# Fitting a minibinder to a HEAT repeat domain-containing protein

How do you cover a greasy patch without stranding the polar groups around it? This site on a HEAT repeat domain-containing protein is a helical surface where alanine and leucines lie beside charged and amide side chains. Burying hydrocarbon is generally favorable, but a polar group taken out of water needs a new partner.

The target sequence: MNINLLENALEKNDVDDVERLINEISSDQYDEAVPVLIKHITLTENSGIRNALAIALRDIGNEKAISPLFDLINDPKTLGNKGTLFYALEPFDCTGHLETIVHHFLTGNFEVQAMAYQLLESMDGKVPADTLLTSLQKVKEQLNEIERQQELHTDVLDLLFDLNVT

The starting 64-residue minibinder: NSNKEAFGGLTEEEFYEKFAEHMKEMGFNPDDDPEDAEFVKKLFKKYISDPEARAELVKIVLGR

A model of the two together, with the target as the first chain:
């Protein structure tokens, strides 16, 4: 497979050609392909192209893809279309991005929260002690606020129960 | 008891008390909440079982 053909198809937004050429990448071409895939996943505005490139990077398994994939997850342009990006991260050791994953767990919608949970659940690497304690503190602070809100809502139900009906 | 060099000049029990105070500052309530008490004890045992993690914990908890 000729990497120049792949880059040409990417510049034309030819999704079918991109997918075909990606499938023709042999393992001896991975070192040459990875920089091209990372460059274009960052640049593309086409979600179909972005998803195809994310799957290619997942299948190649080069750890250089991890930071660019997280940059895309954090980018507003991928809002509502982050699922394949998280899927692409699943086979990688994302331990170095624990703080970002926890941030998305705490602030994301249901879909993002569920995907962040899946990355946390599969995490096997070692985490710096201060990073782990900071992440525990953030999750515990939100849990404490949820419990305080539960107590407050219960109290308000009791106040409403005590009101007189006309 | 424990090797005091491993715990910055404290026994394991003395260091645990410092660790528990640190966890309270982070929002855990091990004195009054049984789930927090269990979590704090398990987290402590996990950290001290790895010499590198234990050394980092000592630095964080004792401010060194």
């Amino acid at each position: 497979m000729n990497i120049n053909l792949l880059e040409n198809a990417l510049e034309k937004n030819d999704v079918d050609d991109v997918e075909r050429l990606i499938n023709e990448i042999s393992s001896d071409q991975y070192d040459e392909a990875v920089p091209v895939l990372i460059k274009h996943i960052t640049l593309t505005e086409n979600s179909g192209i972005r998803n195809a490139l994310a799957i290619a990077l997942r299948d190649i398994g080069n750890e250089k893809a991890i930071s660019p994939l997280f940059d895309l997850i954090n980018d507003p342009k991928t809002l509502g279309n982050k699922g394949t990006l998280f899927y692409a991260l699943e086979p990688f050791d994302c331990t170095g991005h624990l703080e970002t994953i926890v941030h998305h767990f705490l602030t994301g919608n249901f879909e993002v929260q569920a995907m962040a949970y899946q990355l946390l659940e599969s995490m096997d690497g070692k985490v710096p002690a201060d990073t782990l304690l900071t992440s525990l503190q953030k999750v515990k602070e939100q849990l404490n606020e949820i419990e305080r809100q539960q107590e407050l809502h219960t109290d308000v139900l009791d106040l409403l129960f005590d009101l007189n009906v006309t | 008891n424990s090797n005091k060099e491993a715990f910055g000049g404290l026994t394991e029990e003395e260091f645990y008390e410092k660790f528990a105070e640190h966890m309270k500052e982070m929002g855990f309530n091990p004195d009054d909440d049984p789930e927090d008490a269990e979590f704090v004890k398990k987290l402590f045992k996990k950290y001290i079982s790895d010499p590198e993690a234990r050394a980092e914990l000592v630095k964080i908890v004792l401010g060194r």

All structures and binding outcomes here are computational predictions, and none has been measured in an experiment.

At the start, the binder's M26, F39, L43, Y47 and I60 cover the target's hydrophobic A129, L132, L133 and L136. Further along, binder F28 rests against target K140, which forms a salt bridge with binder D36, and the backbone of binder G27 hydrogen-bonds to target N144. Throughout, residues numbered above 100 belong to the target and the others to the binder. Each trial begins from the best design so far and is compared with it.

## The loop and its neighboring helices

Is F28L with E56L harmful or helpful? Very harmful, the prediction suggests. Beforehand, the F28 ring lies against target K140, while E56 in helix 4 only grazes A129. The variant has no reliable placement on the target, so neither change can be singled out.

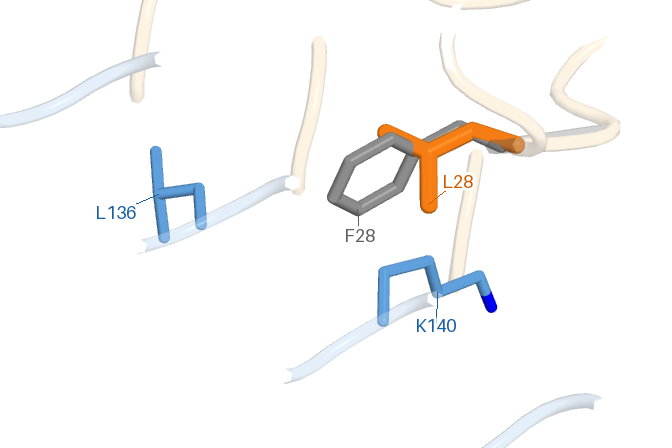
F28L near target L136 and K140, with the variant laid onto the earlier pose, the old side chain in gray, the new in orange and target residues in blue. Here and below, any dashes link polar atoms that lie close in one sampled model; the description keeps to bonds found in a majority of the models.

Does M26H weaken the interaction with the target? Yes, the modelled interaction weakens. In helix 2, methionine lies across target L133 and Q137. Histidine keeps both contacts and adds a hydrogen bond to Q137, while M23 gains contact with L133 and F28 with L136. These gains do not explain the loss, though a rigid ring may fit less comfortably than a flexible chain.

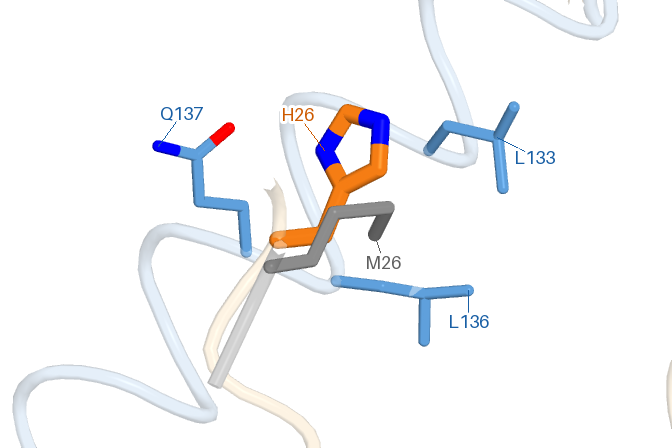
M26H beside target L133, L136 and Q137.

How does M26I with L57V look for binding? Unremarkable, with predicted binding about unchanged. Isoleucine reaches target Q137 but loses L133, and residue 57 trades a faint touch on L133 for one on A129. L43 also leaves L136, and Y47 leaves A129. The contacts do not show why this costs so little, and neither change is kept.

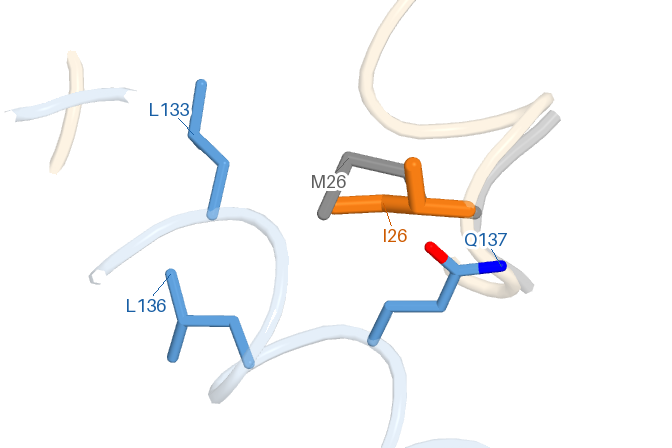
M26I with target L133, L136 and Q137.

Is the I60Y variant going to bind the target worse? Yes, it is expected to. Isoleucine in helix 4 fits against target A129, D130 and L133, whereas tyrosine loses A129. Y47 also gives up its contact with L133 and its hydrogen bond to the A129 backbone, suggesting that the larger side chain unsettles the surrounding fit.

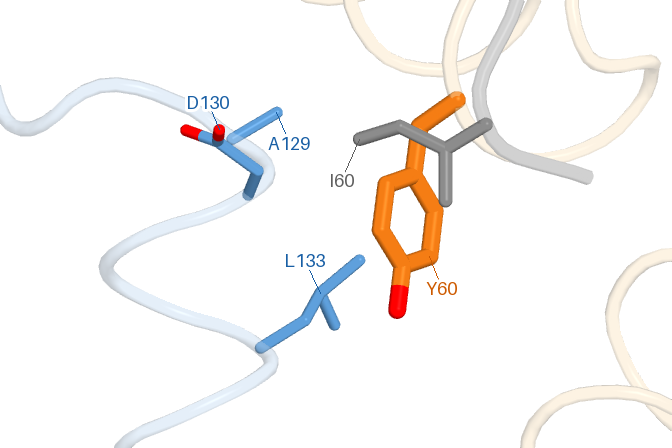
I60Y against target A129, D130 and L133.

Would M26T with D50K strengthen the binder's grip? No, the computed grip is far weaker. Threonine shortens the side chain that spans target L133 and Q137, and lysine reverses the charge of a loop residue paired with K126. Either could matter, but there is no dependable bound structure to inspect.

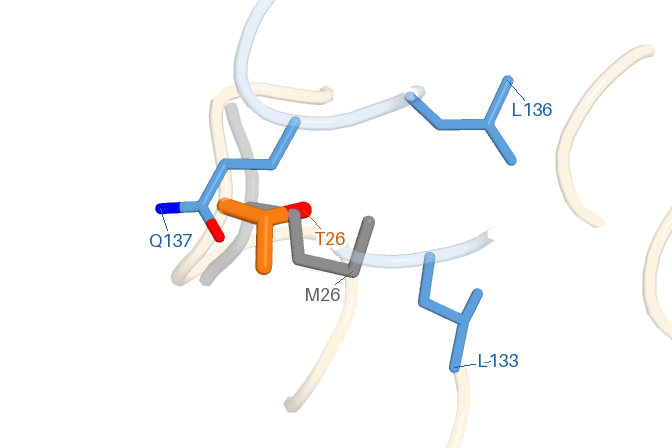
M26T near target L133, L136 and Q137.

## Around target A129 and K140

Is N1S with E56Q harmful or helpful? Helpful, according to the prediction. Residue 1 has no lasting contact with the target in either form. Residue 56 goes from grazing target A129 to resting on it and hydrogen-bonding to its backbone, while Y47 loses its own bond to that backbone. Unlike charged glutamate, glutamine can donate a hydrogen bond, which makes it the likelier contributor, though the changes are not tested apart. Both enter the best design so far.

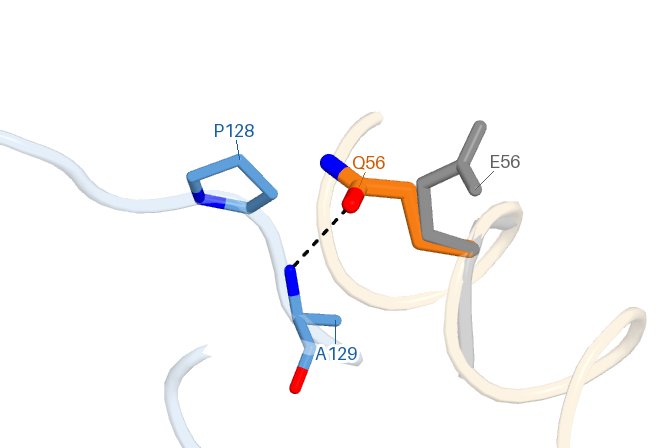
E56Q beside target P128 and A129.

Does F28L alone weaken the interaction? Yes, the predicted interaction weakens greatly. Leucine touches target K140 and now Q137, but the binder shifts. M23 gains contact with L133, and the M26 backbone bonds to Q137. In exchange, the hydrogen bonds from G27 to N144 and Q56 to A129 break, Y47 leaves L132, and E35 approaches the similarly charged E147. The flat phenylalanine ring may help set the position of the whole binder.

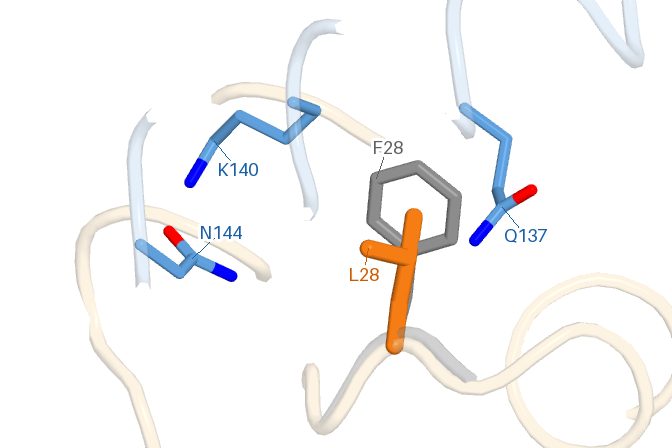
F28L with target Q137, K140 and N144, the old binder laid onto the new pose.

How does F28A with Q56V look for binding? Very poor: modelled binding deteriorates sharply, and no convincing complex emerges. Alanine removes the ring from target K140, and valine lacks the amide that bonds to A129. The previous trial makes the ring a suspect, but this pair cannot divide the blame.

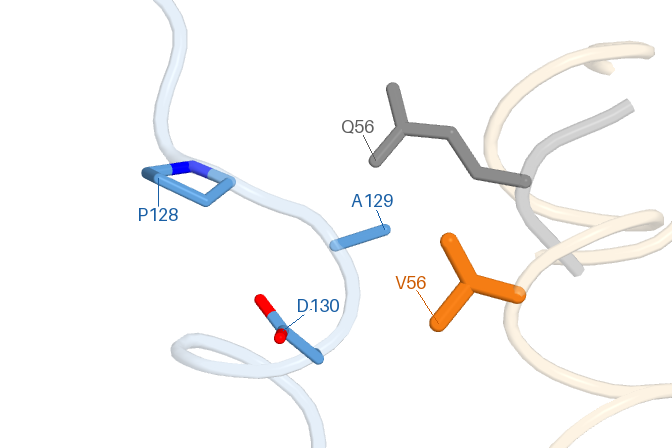
Q56V near target P128, A129 and D130.

Is the variant with G27E and Y47G going to bind worse? No, about equally in the prediction. Glycine abandons tyrosine's contacts with target A129, L132 and L133. Glutamate keeps the loop's backbone bond to N144 and adds contact with K140 and E141, although E141 shares its negative charge. Gains and losses may cancel, and neither change is carried forward.

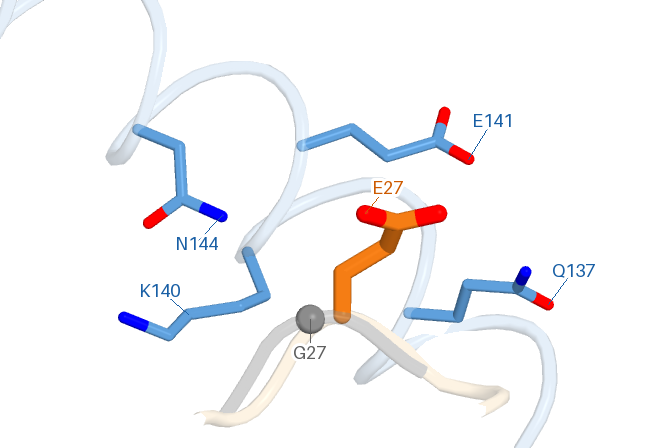
G27E among target Q137, K140, E141 and N144.

Would F28R strengthen the grip on the target? No, it is predicted to loosen it severely. A positive side chain replaces the ring lying against target K140, itself positive. Repulsion could compound the loss of the ring, though the binder's position is too uncertain to confirm this.

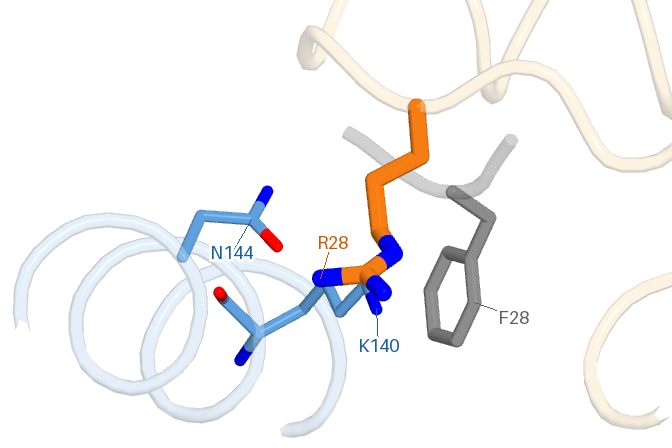
F28R near target K140 and N144, with the variant laid onto the earlier pose.

## The patch around target L133

Is Y47F harmful or helpful? Helpful for computed binding, apparently. Both rings reach from helix 3 to target A129, L132 and L133, so the contacts alone do not explain the gain. However, the tyrosine hydroxyl no longer bonds to A129 in the best design so far, and removing it may avoid burying an unpaired polar group. F47 is carried forward alongside S1 and Q56.

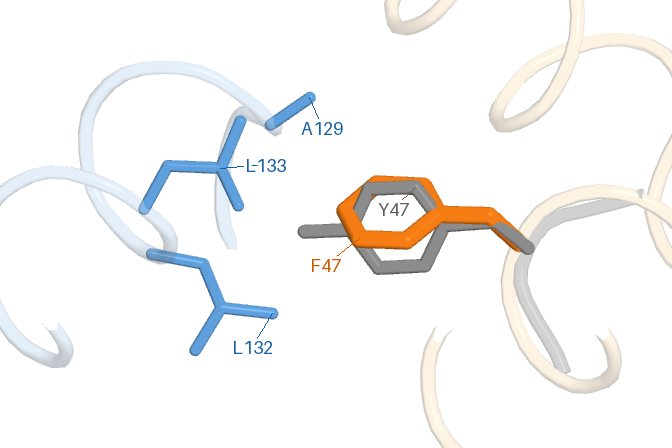
Y47F against target A129, L132 and L133.

Does H22M with Q56L weaken the interaction? Yes, it is expected to weaken. Methionine in helix 2 settles onto target L133, which histidine only brushes. Leucine stays against A129 but cannot make glutamine's hydrogen bond. That loss may outweigh the added hydrophobic contact, although either change could be responsible.

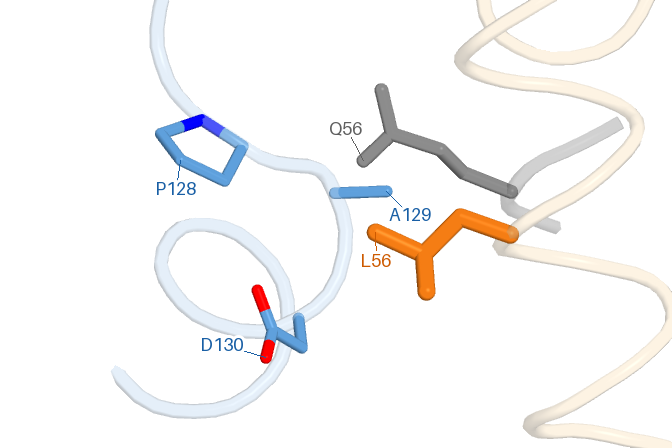
Q56L beside target P128, A129 and D130.

How does M26K look for binding? Unremarkable: predicted binding holds about level, and the change is not kept. Lysine preserves the contacts with target L133 and Q137 and adds a hydrogen bond to Q137, while M23 gains contact with L133. Histidine makes that bond too and fares worse, so lysine's flexible, methionine-like stem is the more plausible reason it is tolerated.

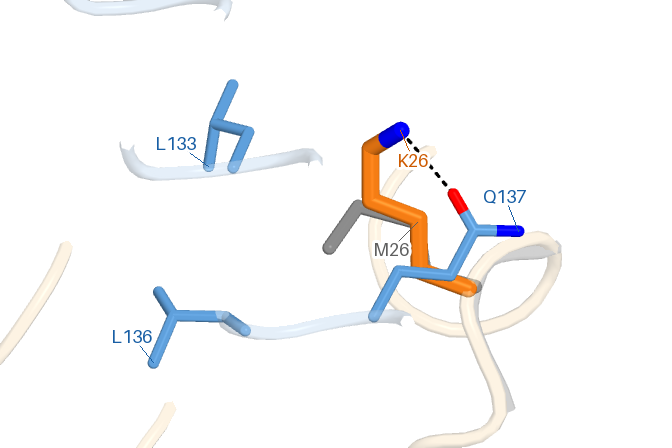
M26K with target L133, L136 and Q137.

Is the variant with M23L and M26W going to bind worse? Yes, far worse as modelled. Residue 23 loses its faint touch on target L133, while tryptophan meets L133 and Q137 just as methionine does. A bulky ring may sit awkwardly here, but this trial alone cannot separate the changes.

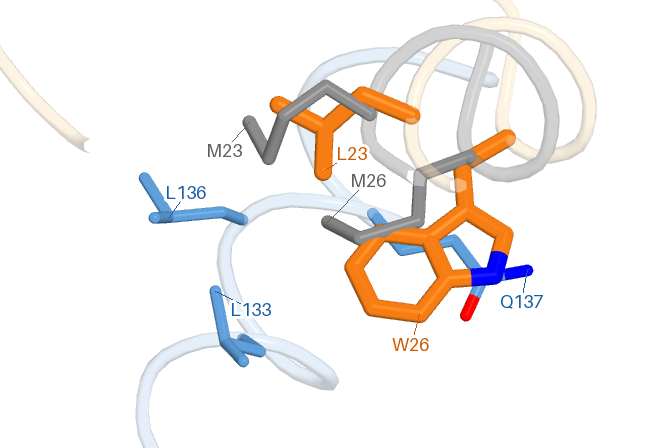
M26W and M23L near target L133, L136 and Q137.

## Along the target helix

Would F28D with D36Q strengthen the grip? No, the predicted grip weakens drastically, with no trustworthy bound arrangement. Target K140 loses both the ring beside it and its original salt-bridge partner. Offering a negative charge at position 28 apparently does not compensate.

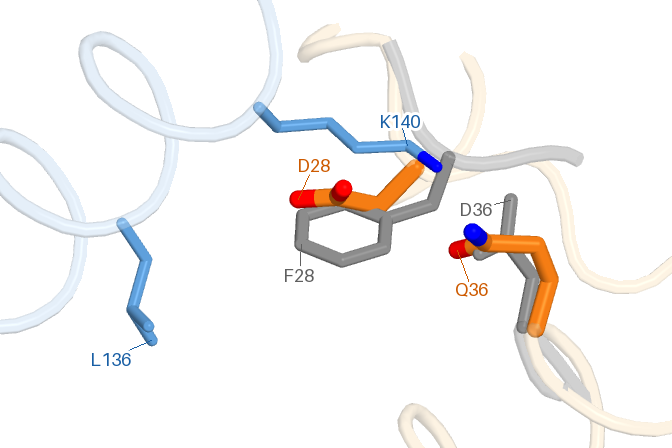
F28D and D36Q near target L136 and K140, with the variant laid onto the earlier pose.

Is L43I with I60T harmful or helpful? Very harmful, by the computation. Residue 43 in helix 3 still meets target L136, but threonine at 60 loses A129 and only skims D130 and L133. A smaller, more polar side chain probably covers this patch poorly, though the altered branching at 43 may also contribute.

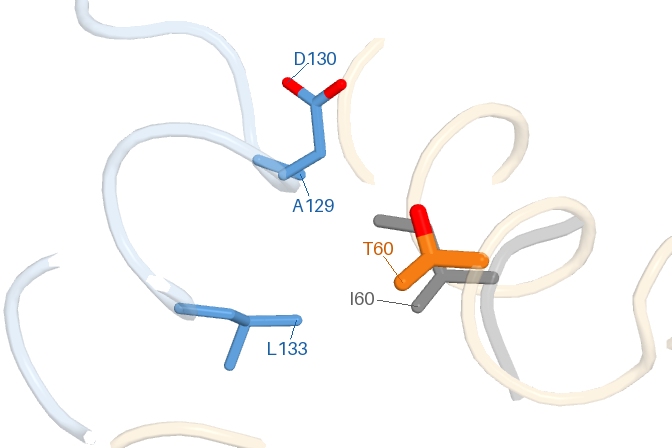
I60T beside target A129, D130 and L133.

Does M23L alone weaken the interaction? No, the modelled interaction is essentially unaffected, and the change is not kept. Methionine's light touch on target L133 disappears at little apparent cost. This points to tryptophan as the main problem in the earlier pairing of M23L with M26W.

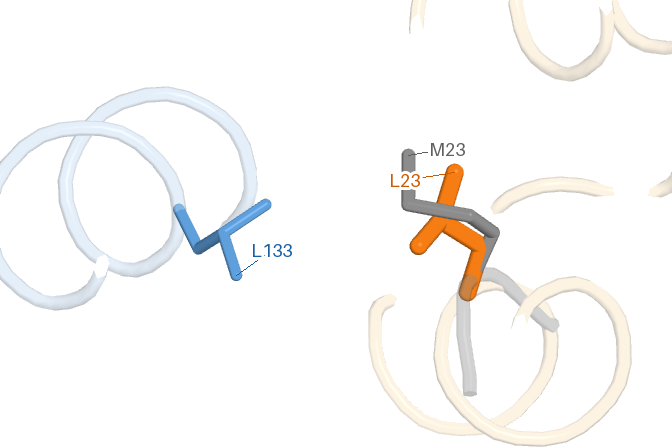
M23L near target L133.

## The whole interface

The best design overall carries N1S, Y47F and E56Q, and its predicted binding is far better than that of the starting design, with a confidently modelled interface.

Its sequence: SSNKEAFGGLTEEEFYEKFAEHMKEMGFNPDDDPEDAEFVKKLFKKFISDPEARAQLVKIVLGR

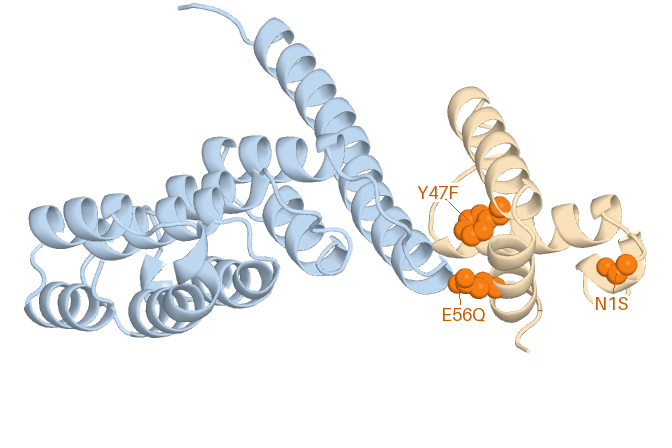
The final complex, with the target in pale blue, the binder in pale orange and side chains that differ from the start as orange spheres.

What does this target want from a binder? The predictions favor hydrophobic cover for target A129, L132, L133 and L136, supplied by binder M26, F39, L43, F47 and I60. Position 26 suits methionine and tolerates lysine, while the rings tried there fare worse. Position 60 prefers isoleucine to tyrosine. At 47, phenylalanine improves on tyrosine when Q56 is present, although the ring can be spared when G27E accompanies its removal.

Around that patch, the favored design keeps hydrogen bonds from binder Q56 to the target's A129 backbone and from the G27 backbone to target N144, plus the salt bridge from D36 to target K140. The clearest preference is for phenylalanine at 28, against that same lysine, since every variant lacking it is predicted to bind far worse. The predictions argue against replacing that ring, putting bulky rings at 26 or 60, or assuming that an extra contact means a better fit.